The target was a dTTP/UTP pyrophosphatase from Eubacteriales, possibly a single domain of the full protein. Its sequence was: MVTIWLGSGRMLVLASASPRRAMLLEAEGFSFIRVEADVSEVLPQGISPESAVKGLALRKAQAGLNRWLNHGGSREDIILGADTIVVLNQQILGKPRDEEEAEAMLTALSGQTHYVYTGVALVNGAGRQECGAVCTAVFFRSLTHEEILEYIATGEPVDKAGAYGIQGLGGHLVDHYEGSLSNVIGLPMEYVKERLSVWGMGLGDIALHEVKDGLPSVKGST

The site was an acidic helical surface bordered by loops. The starting design was a 64-residue minibinder: MSRIERVLKEFIEKLEELGSSEEALRDAFREIFKEYKEKGLDKEMKDLAFFYFFFLNEIQAKNR

The two are predicted to dock like this:
């Protein structure tokens, strides 16, 4: 508990177990604490992908808030929740249960365009909350069956929606994308930085100021 | 009968044999997909994968 009181100003709390989301925040210069965000992922029938990820992101942020407050966190601390899905032909592709399901997913994705949605929610103990969603279109190359099996053998599909990771070896499966790359990795950092700035984030202010003022050539923005 | 209609019919017939559970859907998919893969039926494999995820999403939505 001493650690949460040594941070000056408000704390950023990531309500996610995803190591990729943590690495994205760290790479942008944010300091944060991680908390568990185990929630029901039950969704209403017929829910749109956008509403699904926003709803789940908010559930995770609220669960993280409750856990954080129970550990002595300040009601002014900012909780970030997120949820990411892969959508092909209006169907959500989850994480593969095994290599056969990974094969099915990659077979379906081959030569097609799919969409990665990430919901982002911010909440605090003073009752402030917001959520939004970011969508990136991803264009897969046409893959041979041999390429699919070779990729599965790397073990990289495990624990990834759509059975691939764009940041790793799975980047070779992608022809191109339209939108935020960090969104496909796990957290749309362009959106997150903007929203945290609106919430007055302290250490993020230094990073956001640098990006806003000193990096007109930021490659992700062109 | 078109390829996509034939694939759907084959999948439905297997599901009628095995049941409507998520486990039955998975078993039906695995059996047919293996056959298609052994025969080099790449287009049929894509059609089957589409139907598998369509039905999987339907079952999961109803069971939640």
């Amino acid at each position: 508990m001493v650690t949460i009181w040594l941070g000056s100003g408000r704390m950023l709390v990531l309500a996610s177990a995803s190591p990729r989301r943590a690495m994205l925040l760290e790479a942008e210069g944010f300091s944060f604490i991680r908390v568990e965000a185990d929630v029901s992922e039950v969704l209403p029938q017929g829910i749109s992908p956008e509403s699904a990820v926003k709803g789940l992101a908010l559930r995770k942020a609220q669960a993280g808030l409750n856990r954080w407050l129970n550990h002595g966190g300040s009601r002014e601390d900012i909780i970030l929740g997120a949820d990411t899905i892969v959508v092909l032909n209006q169907q959500i592709l989850g994480k593969p249960r095994d290599e056969e399901e990974a094969e099915a997913m990659l077979t379906a994705l081959s030569g097609q365009t799919h969409y990665v949605y990430t919901g982002v929610a911010l909440v605090n103990g003073a009752g402030r909350q917001e959520c939004g969603a970011v969508c990136t279109a991803v264009f897969f190359r046409s893959l041979t069956h041999e390429e699919i099996l070779e990729y599965i053998a790397t073990g990289e599909p495990v624990d990834k929606a759509g059975a691939y990771g764009i940041q790793g070896l799975g980047g070779h499966l992608v022809d191109h994308y339209e939108g935020s790359l960090s969104n496909v990795i796990g957290l749309p950092m362009e959106y997150v930085k903007e929203r945290l700035s609106v919430w007055g984030m302290g250490l993020g202010d230094i990073a956001l100021h640098e990006v806003k003022d000193g990096l007109p050539s930021v490659k992700g923005s062109t | 009968m078109s390829r996509i209609e034939r694939v759907l019919k084959e999948f439905i017939e297997k599901l009628e044999e095995l049941g409507s559970s998520e486990e039955a859907l998975r078993d039906a998919f695995r059996e047919i997909f293996k056959e298609y893969k052994e025969k080099g039926l790449d287009k049929e494999m894509k059609d089957l994968a589409f139907f598998y995820f369509f039905f999987l999403n339907e079952i999961q939505a109803k069971n939640r």

All structures and binding outcomes described here came from computation, not measurement.

At the outset, the binder's second helix offered R26, R30 and K37 to the target's acidic D98, E100 and E103. Its third helix laid F53 against target L93, E101, A104 and M105, and reached the neighboring loops through K46 and N57. Every replacement was made in the binder, and each mutant was built from and compared with the current lead, initially the starting design.

The mutant K37R+D42L came out ahead in the prediction. On the second helix, R37 kept the lysine's salt bridge to target E103 and its contact with H145. On the third, D42 had made no stable contact, whereas L42 rested against target H145. Exchanging a carboxylate for a hydrophobic group near an acidic surface may have helped, although the two effects were not separated. Both replacements were carried forward.

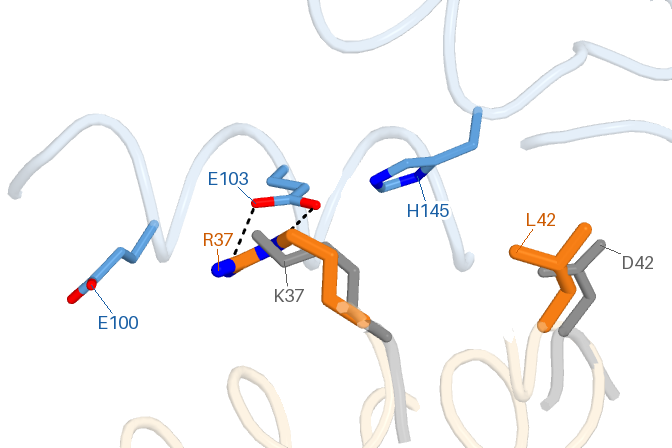
K37R+D42L near target E100, E103 and H145, with old side chains in gray, new ones in orange and target residues in blue, as in all close-ups. Throughout, dashed lines are the polar contacts of just the one model drawn; some don't hold up in repeat predictions, and the text doesn't count them.

F53N was strongly disfavored by the calculation. The phenylalanine had lain against target L93, E101, A104 and M105, and without it the binder could not be placed reliably. A small polar amide presumably could not cover this largely nonpolar patch as the ring had.

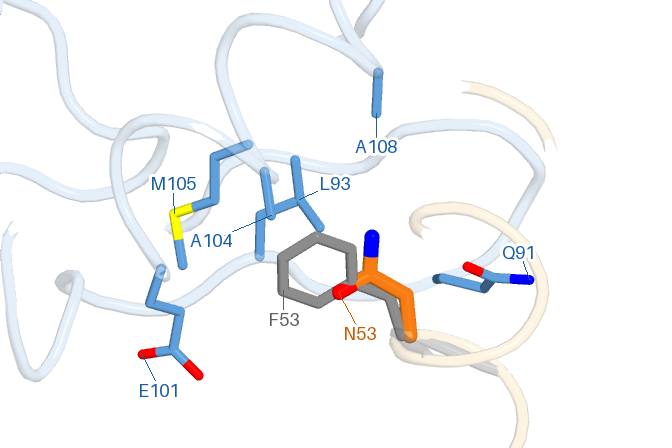
F53N laid onto the earlier design's pose, with target L93, E101, A104 and M105.

For F50H+Y52N, the predicted effect was negative. On the third helix, F50 had touched target N89, while H50 reached L88, A108 and Q112 and formed hydrogen bonds to N89 and the A108 backbone. However, the shorter N52 lost the tyrosine's packing and hydrogen bond with target E101. That loss may have outweighed the histidine's gains, and neither replacement was kept.

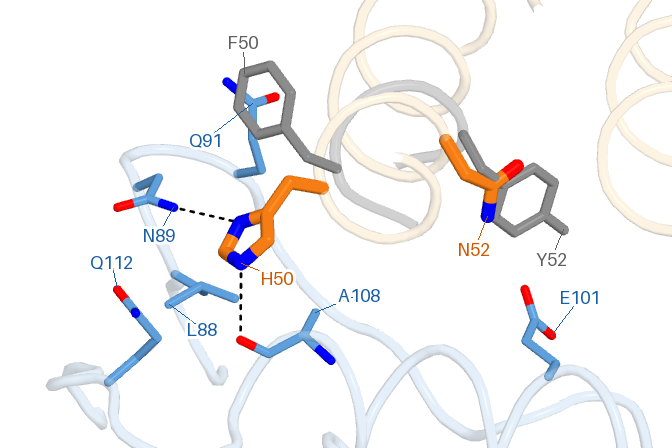
F50H+Y52N with target L88, N89, E101, A108 and Q112.

F50V+R64Q was predicted to improve binding and became the current lead. V50 only grazed target N89 and A108, where the phenylalanine had rested on N89. At the binder's C terminus, R64 had contacted target V42, L43 and P44, whereas Q64 retained only V42. The interface had thinned at both positions, so the contacts did not explain the gain.

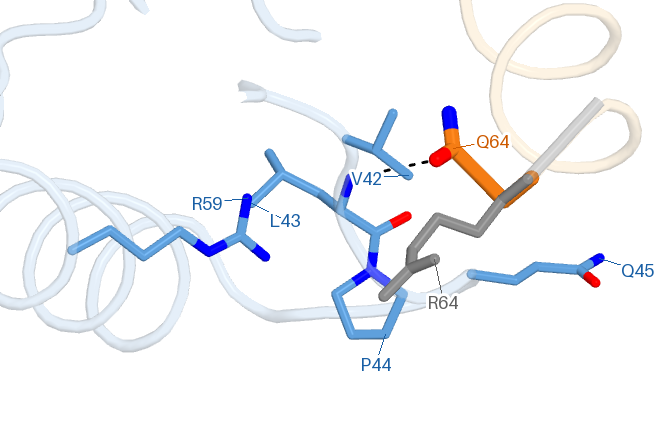
R64Q beside target V42, L43 and P44.

R26K+N57E came out far behind in the prediction, with no dependable binding mode. In the current lead, R26 lay against target R97 despite their like charges and formed a salt bridge with E101. N57 touched target Q91 and formed a hydrogen bond to the I92 backbone. Lysine lacks the flat guanidinium that lets arginines stack, and glutamate lacks the amide's hydrogen-bond donor, so either change could have been responsible.

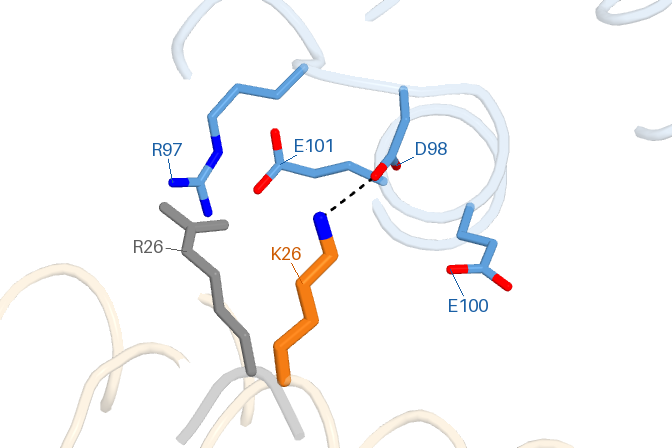
R26K near target R97, D98, E100 and E101.

The calculation strongly disfavored R26K+K46N, which yielded no trustworthy complex. Besides exchanging the same arginine, it removed a third-helix lysine that had run along target T107 and Q112 and formed a hydrogen bond to the S110 backbone. Asparagine was probably too short to do the same. The recurrence of R26K suggested that positive charge alone was insufficient there, but it was never tested by itself.

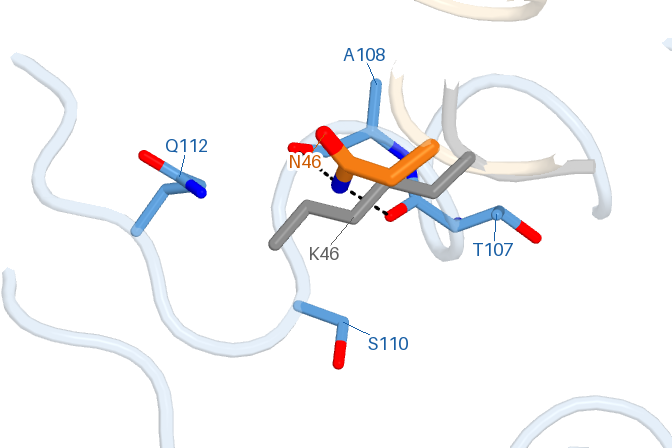
K46N near target T107, S110 and Q112.

F53D+A61L had a large negative predicted effect, and its position on the target was uncertain. A61, late in the third helix, had contacted only target Q45. Aspartate at position 53 both removed the ring from the L93, A104 and M105 patch and brought a negative charge toward target E101. Given the result for F53N, this was the likelier cause.

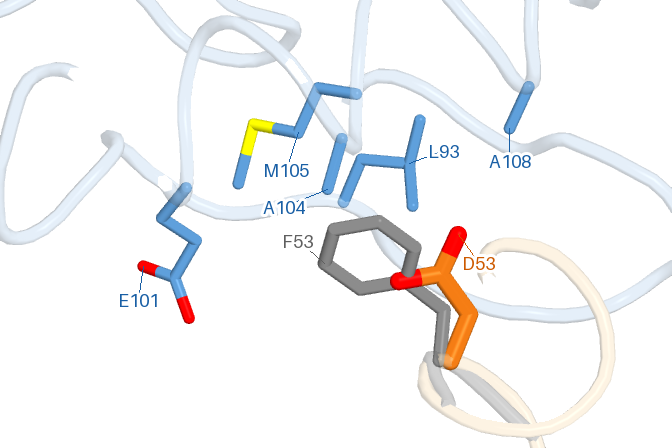
F53D laid onto the earlier design's pose, with target L93, E101, A104 and M105.

N57R+A61N was predicted to impair binding severely. R57 still lay against target Q91 and I92, but the asparagine's hydrogen bond to the I92 backbone was gone. N61 touched target Q45 as alanine had. Elsewhere, binder R26 lost its salt bridge to E101, while R30 gained one to D98. A long side chain seemed a poor substitute for a short amide matched to the loop backbone.

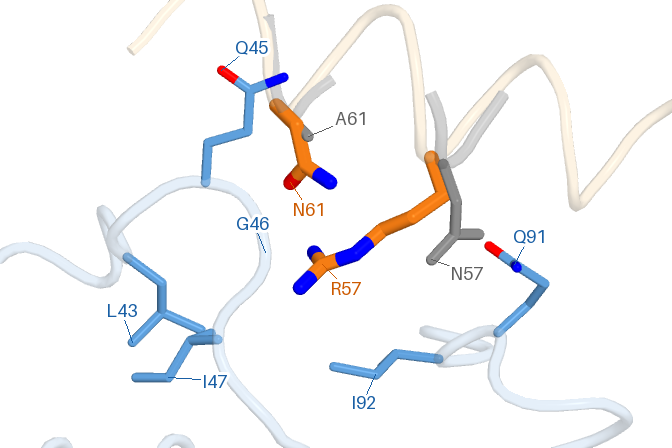
N57R+A61N with target Q45, Q91 and I92.

L56N+N57T fell far behind in the prediction and could not be positioned with confidence. L56 had only brushed target E101, though a polar residue in its place might have disturbed the binder's own packing. Threonine, which is β-branched and less suited to a helix, may have been unable to reach the target's I92 backbone. Every replacement of N57 had accompanied a large setback, albeit always alongside a second change.

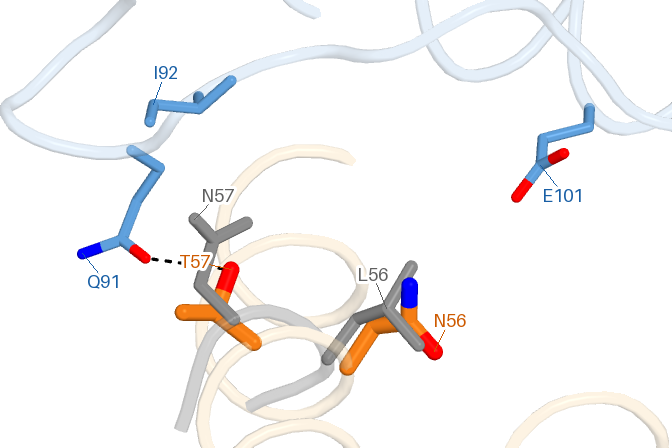
L56N+N57T near target Q91, I92 and E101.

F29W+F54Y was disfavored by the calculation. On the second helix, W29 added target E100 to the A104 contact that phenylalanine had made. On the third, Y54 skimmed target Q91 just as F54 had. The contacts offered no clear reason for the decline, and the larger rings were not adopted.

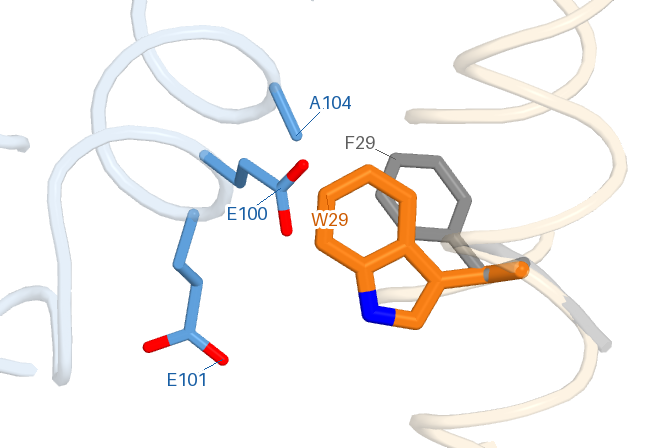
F29W with target E100, E101 and A104.

The predicted effect of K34R was positive. This second-helix lysine had no persistent partner, whereas arginine lay against target E100 and formed a salt bridge with it. Binder R30 also regained its salt bridge to target D98. Since the charge was unchanged, the benefit probably came from the guanidinium's longer reach and broader hydrogen bonding. R34 joined the current lead.

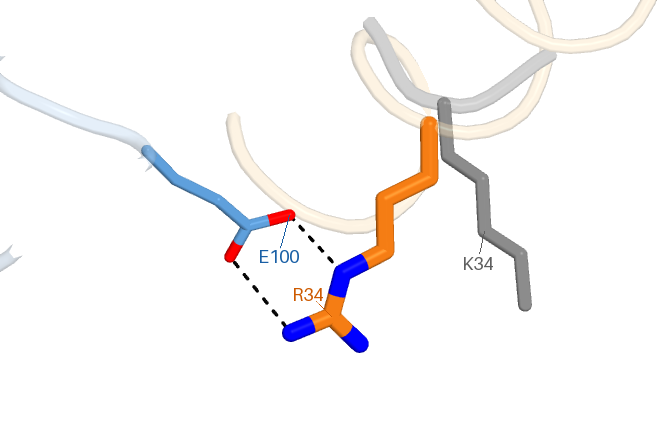
K34R beside target E100.

R34Y+R37W came out behind in the prediction. Y34 lost hold of target E100, and W37 kept the H145 contact but not the arginine's salt bridges to E100 and E103. Binder R26 picked up bridges to D98 and E100, while R30 lost its link to D98. Neutral rings apparently served this acidic stretch less well than the arginines had.

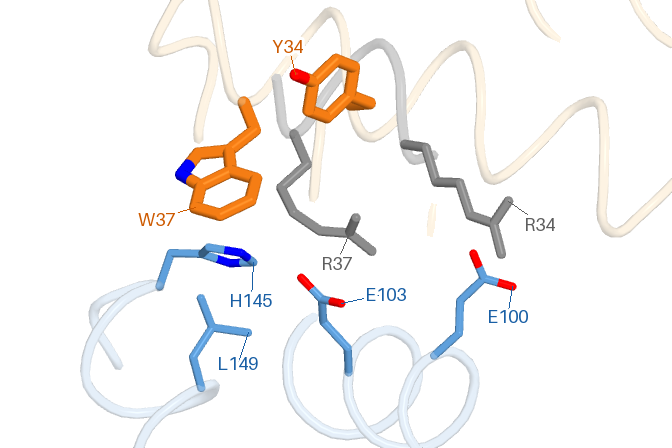
R34Y+R37W with target E100, E103 and H145.

For R34Y+A61I, the predicted effect was strongly negative. Y34 made only glancing contact with target E100 and E103, and the E100 salt bridges of both R34 and R37 disappeared, as did the R30 bridge to D98. I61 met target Q45 more fully than alanine had. The loss of charge pairing was a plausible cause, though it did not explain why this mutant fared worse than the previous one.

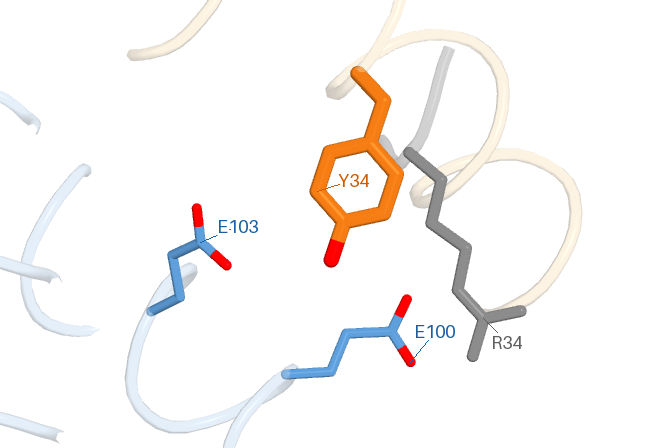
R34Y near target E100 and E103.

F33W+F54S was favored by the calculation. On the second helix, F33 had touched target E103 and A104. W33 extended this footprint to E100 and T107 and formed a hydrogen bond to E103, which an indole NH can do and a phenyl ring cannot. S54 settled against target Q91, which the bulkier F54 had only skimmed. The tryptophan offered the more evident explanation, but the replacements were tested, and carried forward, as a pair.

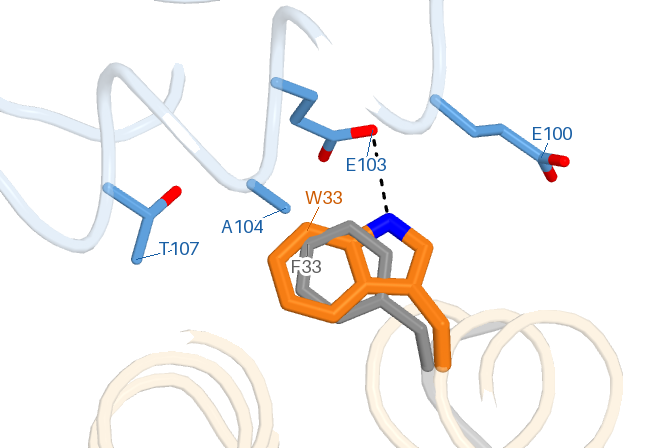
F33W with target E100, E103, A104 and T107.

S54H+A61H left predicted binding essentially unchanged. H54 touched target Q91 more lightly than serine had, and H61 brushed L43 as well as the Q45 that alanine had grazed. Both positions appeared to be peripheral and able to accept a larger polar ring. The current lead was retained.

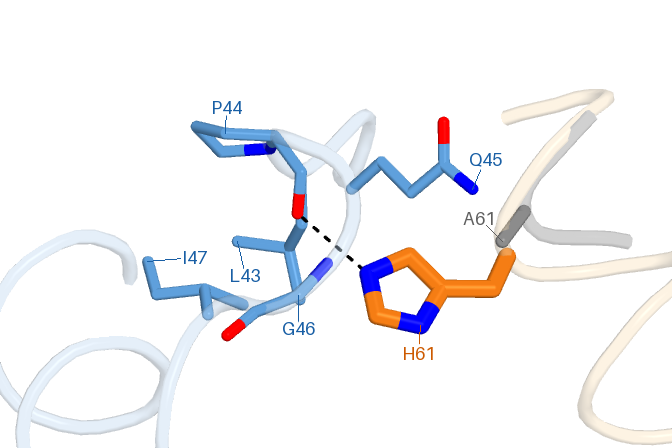
A61H near target L43, P44 and Q45.

R37K+Q64R, which restored two starting residues, came out about level in the prediction and was not adopted. K37 kept the target E103 salt bridge and H145 contact but lost the bridge to E100. R64 touched target V42, whereas glutamine had also reached L43. Unless the effects canceled, either basic residue sufficed at position 37, hinting that L42 and V50 had mattered more in the earlier gains.

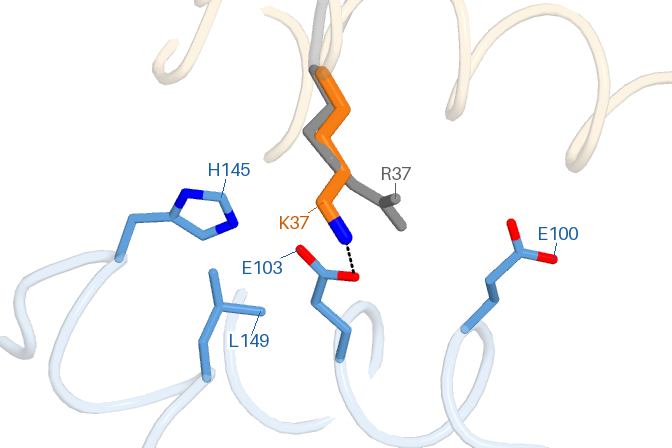
R37K with target E100, E103 and H145.

W33F+K46T was predicted to impair binding substantially. Phenylalanine kept target E103 and A104 but gave up the tryptophan's hydrogen bond and its contacts with E100 and T107. The short T46 scarcely reached target T107 and lost the lysine's hydrogen bond to the S110 backbone. Both changes stripped away interactions, so the penalty could not be assigned to one of them.

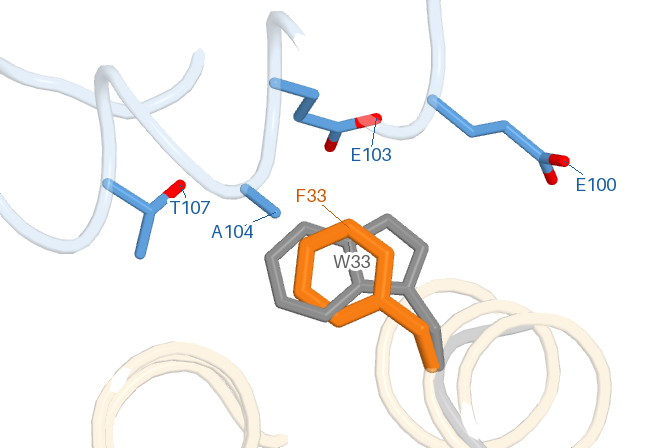
W33F with target E100, E103, A104 and T107.

The calculation strongly disfavored A49L, for which no reliable placement emerged. The third-helix alanine had sat directly against target A104. Such a close approach of two methyl groups probably left no room for leucine, which would have held the helices apart.

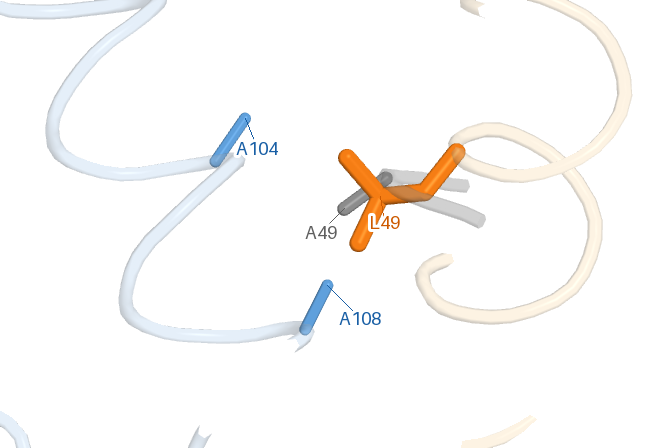
A49L facing target A104 and A108.

The best design overall was therefore the current lead obtained with F33W+F54S. It carried F33W+K34R+K37R+D42L+F50V+F54S+R64Q, came out far ahead of the starting design in the prediction, and had a confidently modelled interface. Its sequence was: MSRIERVLKEFIEKLEELGSSEEALRDAFREIWREYREKGLLKEMKDLAVFYFSFLNEIQAKNQ

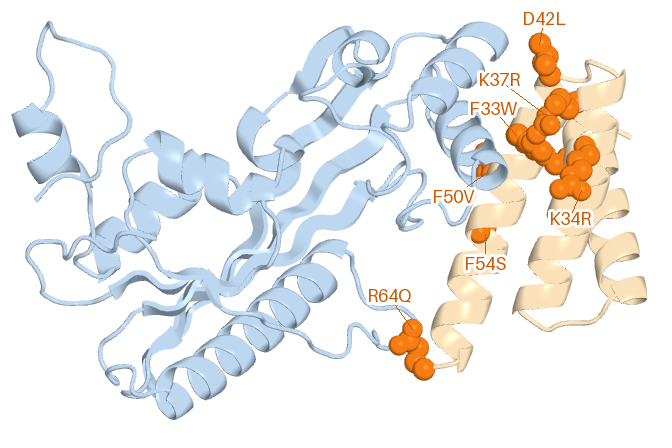
The whole final complex, with the target in pale blue, the binder in pale orange and side chains that differ from the start as orange spheres.

Taken together, the predictions favored a close-fitting hydrophobic center: phenylalanine at binder position 53 over target L93, A104 and M105, with a small alanine at 49 against A104. Beside this, they favored basic residues facing target E100 and E103, namely arginine at 34 and arginine or lysine at 37. Paired replacements gave less direct support to W33 across the same helix, L42 against target H145, R26 and Y52 at target E101, and K46 and N57 at the backbones of target S110 and I92. Binder positions 50 and 54 did not need aromatic rings, and position 64 seemed tolerant. The changes to avoid, according to the predictions, were small polar or acidic residues at 53, added bulk at 49, neutral rings in place of the basic residues, and replacements that gave up the hydrogen bonds to the target's loop backbones.